User: The target is acyl carrier protein from Burkholderia ubonensis: MNPEMKFDHAATEAAVIAMLSELLGIPAAQINGEHRLLEDLALDSLEIIELAMELEDRWNVVIGRPQLEAIVTVRDVAMLLERPDK

The starting minibinder is: PSIGERILERILSLLRTDSPYDAFIIIVRILYALSIEEIDVLIDVSKERLARVRRELEEAPEDADLKREASSLEKLIRVARRFKEKKEAAQ

A model of the two together, with the target as the first chain:
Amino acid sequence: MNPEMKFDHAATEAAVIAMLSELLGIPAAQINGEHRLLEDLALDSLEIIELAMELEDRWNVVIGRPQLEAIVTVRDVAMLLERPDK
Amino acid sequence: PSIGERILERILSLLRTDSPYDAFIIIVRILYALSIEEIDVLIDVSKERLARVRRELEEAPEDADLKREASSLEKLIRVARRFKEKKEAAQ
């Protein structure tokens, strides 16, 4: 059994929330997994670029159009990071 | 306008669209295509424009468009610096 195939979803989501808190300059307590990136957090394209660069740097995940279409909420980002294909 | 100003205006125009994900894709492609020298020029012109926008804000401090432009320029400079760093590390 490869232990890295089992992620702690709460830990990953908490890490994404902390990253978004730093990026947007708002308290982590004001961000939750149900928040939508565009409608609730109002990320613009440059903030999405910064998010993508952080995800690549910290989780080695490349963000393109298919990944963008799969993510609507903060939780969706965390779920993307837990994909086995890296 | 200079080459740097044309690149900056294209990026700022993309930021005004209603499709942030489409704009993301195009802006990333622009930044990846730029040389380190071209990124430096983009940063310089962005700083010059930011200074002008900030002076205009002194005369109209509640202008929402000026506030948004200043914020966008600050973010663009930050992003461009990170792209420059990644390109330098790849040398």

Where do they meet?

Reply: Binder helices 2 and 4 cover a mostly helical site. The target offers hydrophobic L38, L46, I48, I49, A52, M53 and L68, bordered by acidic D44, E47, E50, E54 and D57 and basic R65. All structures and outcomes here come from computation, not experiment.

User: Can the first trial, binder edits R78L/R82M/K86N, be regarded as beneficial?

Reply: No, predicted binding falls sharply. Salt bridges to target E50, E54 and D57 lose their positive partners, and no reliable binding arrangement emerges.

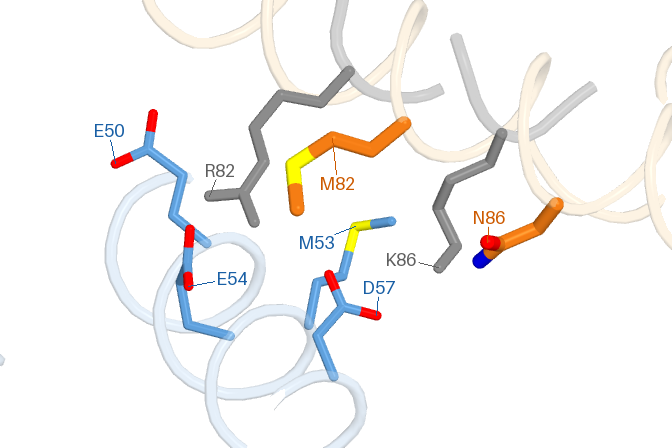
R82M/K86N near target E50, M53, E54 and D57, with old side chains gray, new ones orange and target residues blue. The close-ups each come from a single predicted structure, whose polar contacts are dashed; the description keeps to bonds found in a majority of the models.

User: Could R10E/Y21I/K67Q weaken the interaction?

Reply: Unlikely; predicted binding improves, making this the working design. Binder Y21 lies against target L38, I48 and L68 and hydrogen-bonds to the I71 backbone; I21 instead meets R65, L68 and E69. The smaller hydrophobe may fit better, although the other edits, which make no lasting contact, could contribute.

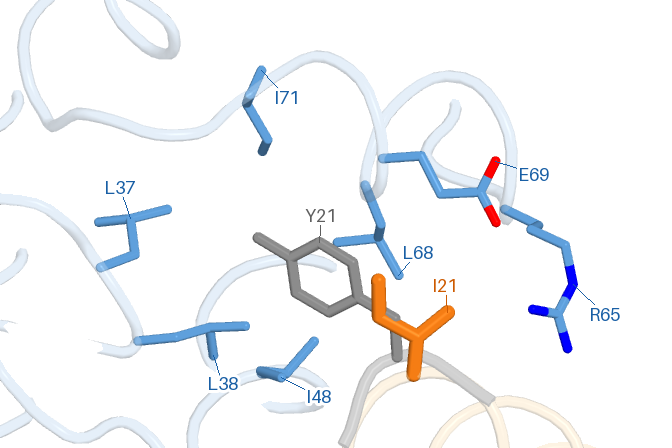
Y21I with target L38, I48, R65, L68, E69 and I71.

User: With A23L/R82K/K86S added, would binding remain the same?

Reply: No, it is predicted to drop steeply. Binder position 23 only grazes target S45 either way. K82 keeps the salt bridge to target E54, but both bridges to D57 vanish, a plausible cost.

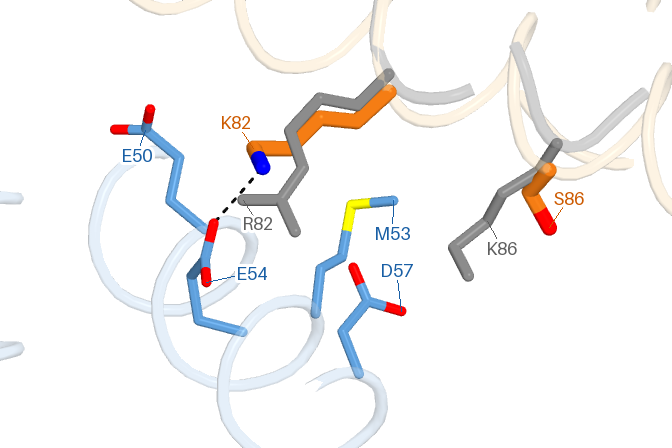
R82K/K86S beside target M53, E54 and D57.

User: True or false: A23K/V79R/R82N strengthens binding.

Reply: False; modelled binding is far weaker, with no dependable placement. Binder V79 rests against target I49 and E50, where arginine may be too bulky and polar. N82 also cannot form salt bridges.

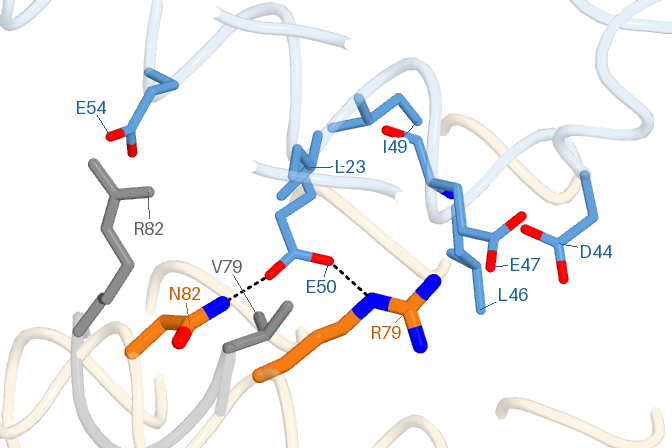
V79R/R82N near target I49, E50 and E54.

User: Is P20D/D22T/F83E beneficial?

Reply: No, the predicted loss is large and the docking uncertain. Acids replace binder residues touching hydrophobic target L38 and M53, probably a poor match, and T22 lacks the charge that pairs with target R65.

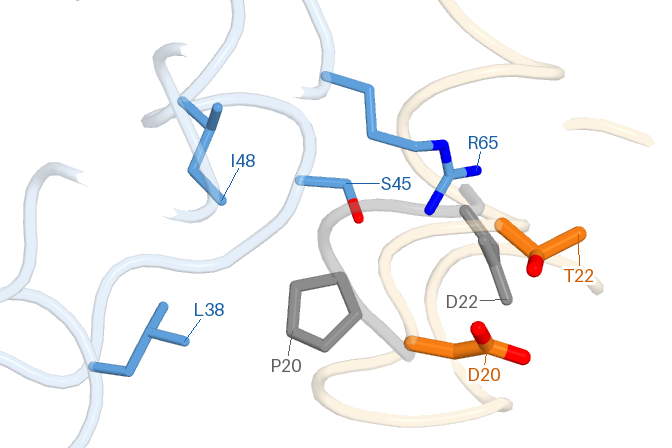
P20D/D22T laid onto the earlier pose, near target L38, S45 and R65.

User: Could I25Q/R78W/R82D weaken binding?

Reply: Yes, greatly, by prediction. Binder Q25 adds a hydrogen bond to target R65, but W78 loses the E50 salt bridge. D82 gives up those to target E54 and D57 and probably repels D57.

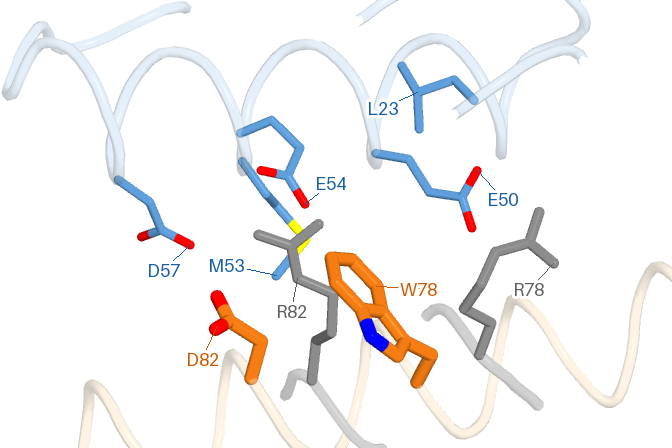
R78W/R82D facing target E50, M53, E54 and D57.

User: Would L15I/R78Y/R82H leave binding the same?

Reply: No, predicted binding decreases. Binder I15 still touches target L46. Y78 contacts target E50 and M53 and hydrogen-bonds to E54, while H82 keeps only M53. This apparently cannot replace the arginines' salt bridges, even with binder K86 gaining one to target E56.

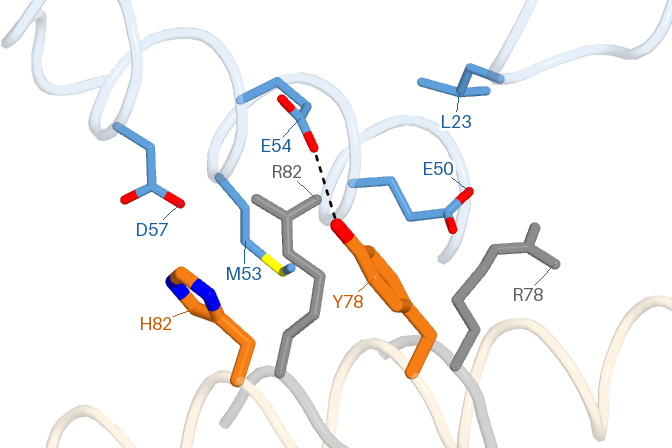
R78Y/R82H with target E50, M53, E54 and D57.

User: True or false: A23L/I27L/R78T strengthens binding.

Reply: False; computed binding is much weaker, without a trustworthy pose. T78 cannot form the salt bridge to target E50, and L27 reshapes a side chain touching target I49; either might matter.

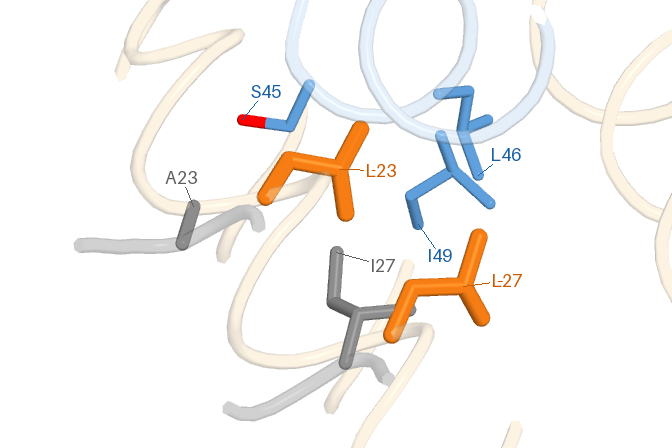
A23L/I27L laid onto the earlier pose, near target S45, L46 and I49.

User: Can L15I/D18L/A51P be considered beneficial?

Reply: Yes, predicted binding improves, and this becomes the working design. The contacts do not explain why: binder I15 meets target L46 as leucine does, positions 18 and 51 make no lasting contact, and binder P20 loses its backbone hydrogen bond to target S45.

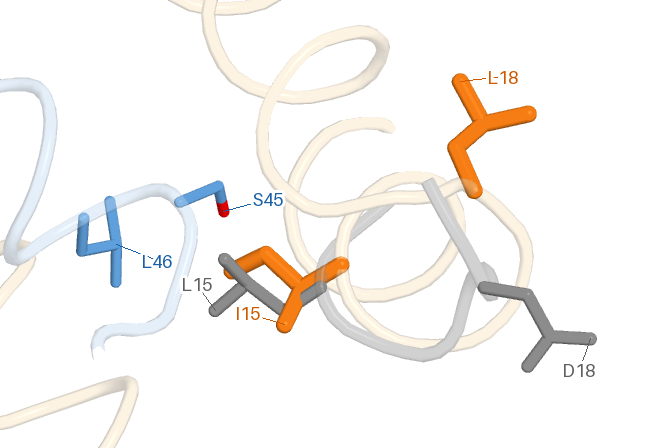
L15I/D18L near target S45 and L46.

User: Could I25V/R29A/R82G weaken the interaction?

Reply: Unlikely; predicted binding stays similar, and the edits are not kept. Binder V25 still meets target R65, and position 29 remains out of contact. G82 loses the bridges to target E54 and D57, while binder F24 gains target G64 and binder K86 bridges to E56. R82 thus looks dispensable here, perhaps through compensation, which cautions against blaming it alone for earlier losses.

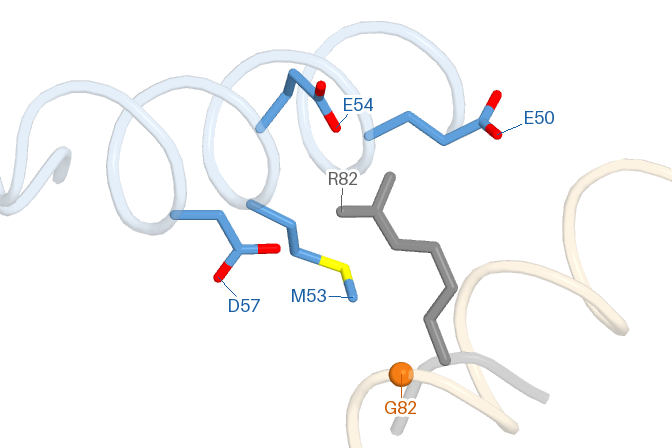
R82G beside target M53, E54 and D57.

User: If I27P/V28T/F83Y were the only difference, would binding hold?

Reply: No, it is predicted to fall sharply, leaving the placement unresolved. Binder I27 and V28 both cover target I49; proline may distort their helix, and threonine adds polarity. Y83 adds a hydroxyl to the ring that meets target M53.

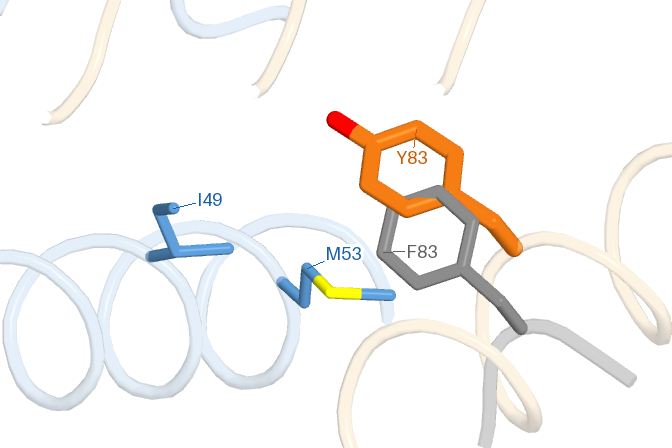
F83Y near target I49 and M53.

User: True or false: K75N/F83L/K86V strengthens binding.

Reply: False; modelled binding is far weaker. Binder L83 still touches target M53, but N75 trades salt bridges with target D44 and E47 for a hydrogen bond to D44, and V86 loses M53 and D57. The missing charges are a likely cause.

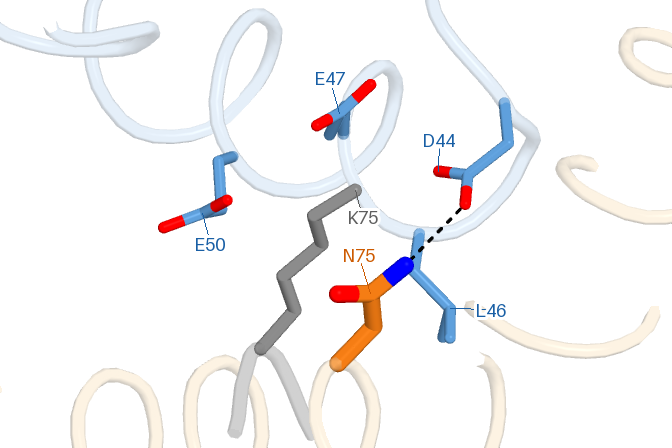
K75N with target D44, L46 and E47.

User: Is F24L/K75Y/V79L beneficial?

Reply: No, it is predicted to be very detrimental, with no reliable pose. Binder F24 spans target I48, I49, A52 and L68, a hollow that leucine may underfill. Y75 also removes the charge facing target D44 and E47.

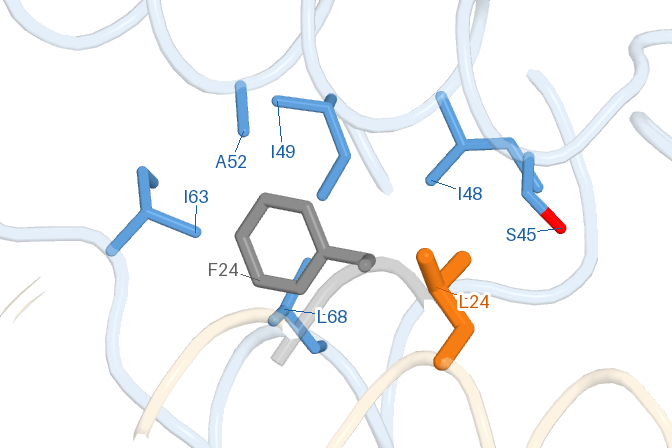
F24L among target I48, I49, A52 and L68.

User: Could L76I/R78W/F83Y weaken binding?

Reply: Yes, the predicted weakening is large. Binder I76 and Y83 keep their contacts with target L46 and M53. W78 leans on target E50 without a salt bridge, and binder V79 loses E50, suggesting that bulk substitutes poorly for charge here.

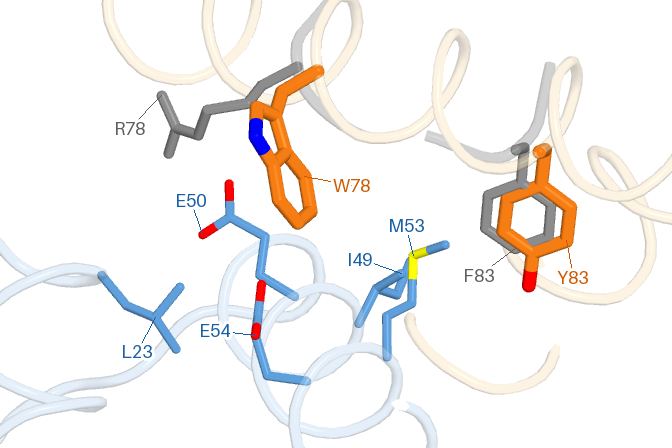
R78W/F83Y near target I49, E50 and M53.

User: Would binding remain the same with I7T/I25V/I39L?

Reply: No, predicted binding increases, giving a new working design. Binder positions 7 and 39 make no lasting contact. V25 stays against target R65, and binder F24 gains target G64, as in the earlier trial containing I25V. Valine may let that ring settle closer, though no trial isolates it.

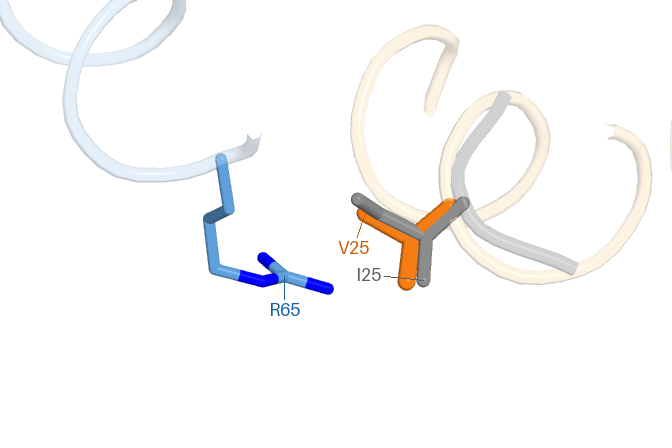
I25V beside target R65.

User: True or false: D22E/V79L/K86L strengthens binding.

Reply: False; computed binding weakens. Binder L79 adds target L46 to its contacts, but binder L76 loses it. E22 no longer bridges to target R65, and L86 keeps M53 but not D57. The lost charge pairs may outweigh the new packing.

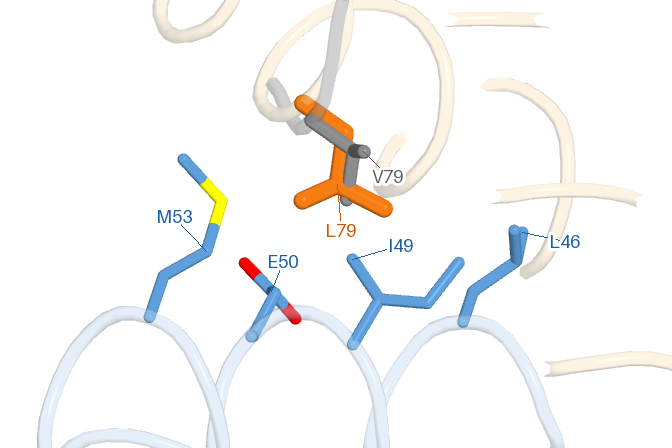
V79L with target L46, I49 and E50.

User: Can I15K/F24Y/R78K be regarded as beneficial?

Reply: No, predicted binding declines. Binder K15 adds a salt bridge to target D44, K78 keeps that to E50, and Y24 exchanges G64 contact for a hydrogen bond to the I63 backbone. The contacts give no clear cause, though burying polar groups may be costly.

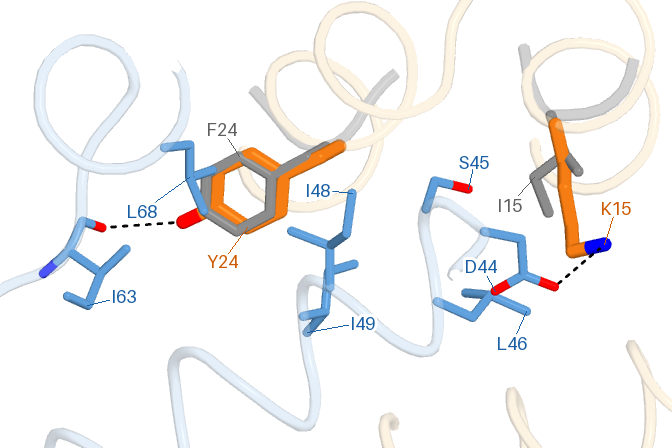
I15K/F24Y with target D44, L46, I49, I63 and L68.

User: Could P20V/I21D/V25Y weaken the interaction?

Reply: Yes, substantially, by prediction. Binder V20 retains target L38 and D44, and Y25 retains R65. But D21 only brushes target L68, leaving R65 and E69, and binder F24 loses G64. An acid probably suits this spot poorly.

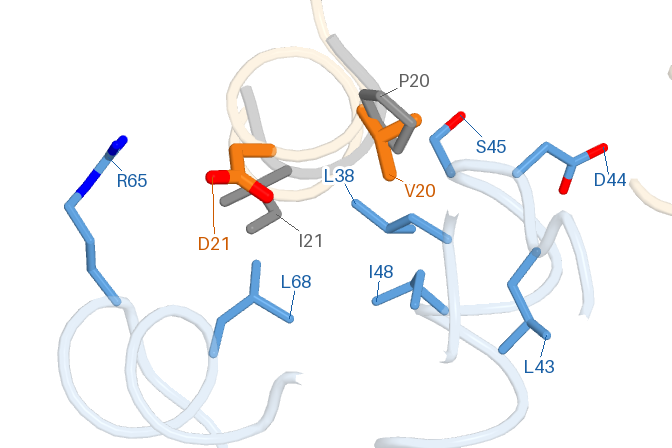
P20V/I21D near target L38, D44, R65 and L68.

User: Would P20N/I21Q/V25Y leave binding unchanged?

Reply: No, modelled binding drops heavily. Binder N20 loses target L38, and Q21 moves there from R65, L68 and E69. Y25 hydrogen-bonds to the target's E69 backbone, but binder D22 loses its R65 bridge and F24 loses A52 and G64, suggesting that helix 2 shifts.

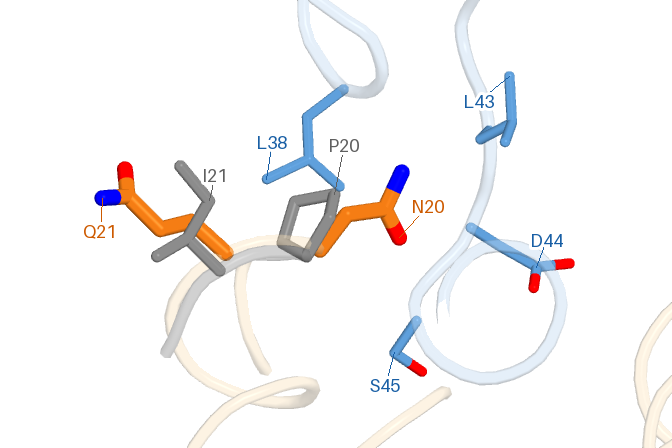
P20N/I21Q near target L38, D44 and S45, with the old binder laid onto the new pose.

User: Which design is best overall?

Reply: The working design combining R10E/Y21I/K67Q, L15I/D18L/A51P and I7T/I25V/I39L. It has a confidently modelled interface and is predicted to bind far better than the start: PSIGERTLEEILSLIRTLSPIDAFVIIVRILYALSIEELDVLIDVSKERLPRVRRELEEAPEDADLQREASSLEKLIRVARRFKEKKEAAQ

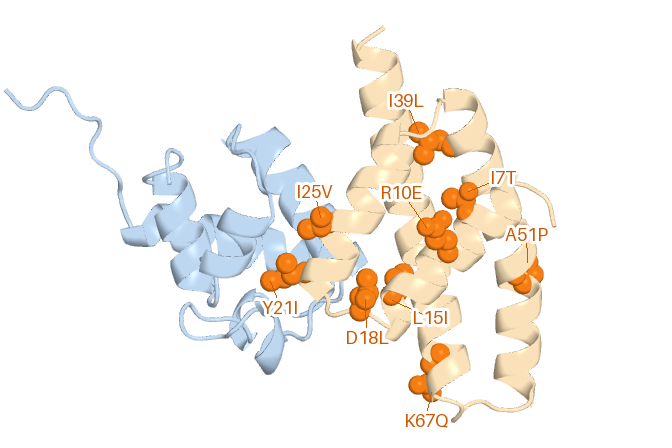
The final complex, target pale blue and binder pale orange, with side chains that differ from the start as orange spheres.

User: What does this target want from a binder?

Reply: With the caveat that edits come in groups, the predictions favor a hydrophobic center with complementary charges around it. On binder helix 2, that means F24 between target I48, I49, A52 and L68, I27 and V28 over I49, P20 against L38, and compact hydrophobes at 21 and 25 near R65. Elsewhere, binder I15 and L76 cover target L46, V79 covers I49, and F83 covers M53.

At the rim, they favor binder K75 facing target D44 and E47, R78 facing E50, K86 facing D57, and D22 facing R65. Binder R82 also pairs with target E54 and D57, but appears replaceable in at least one setting.

They disfavor stripping those rim charges, placing an acid near target D57, adding bulk at binder positions 25 or 79, and putting polar groups or a mid-helix proline in the hydrophobic center, even when a new hydrogen bond results.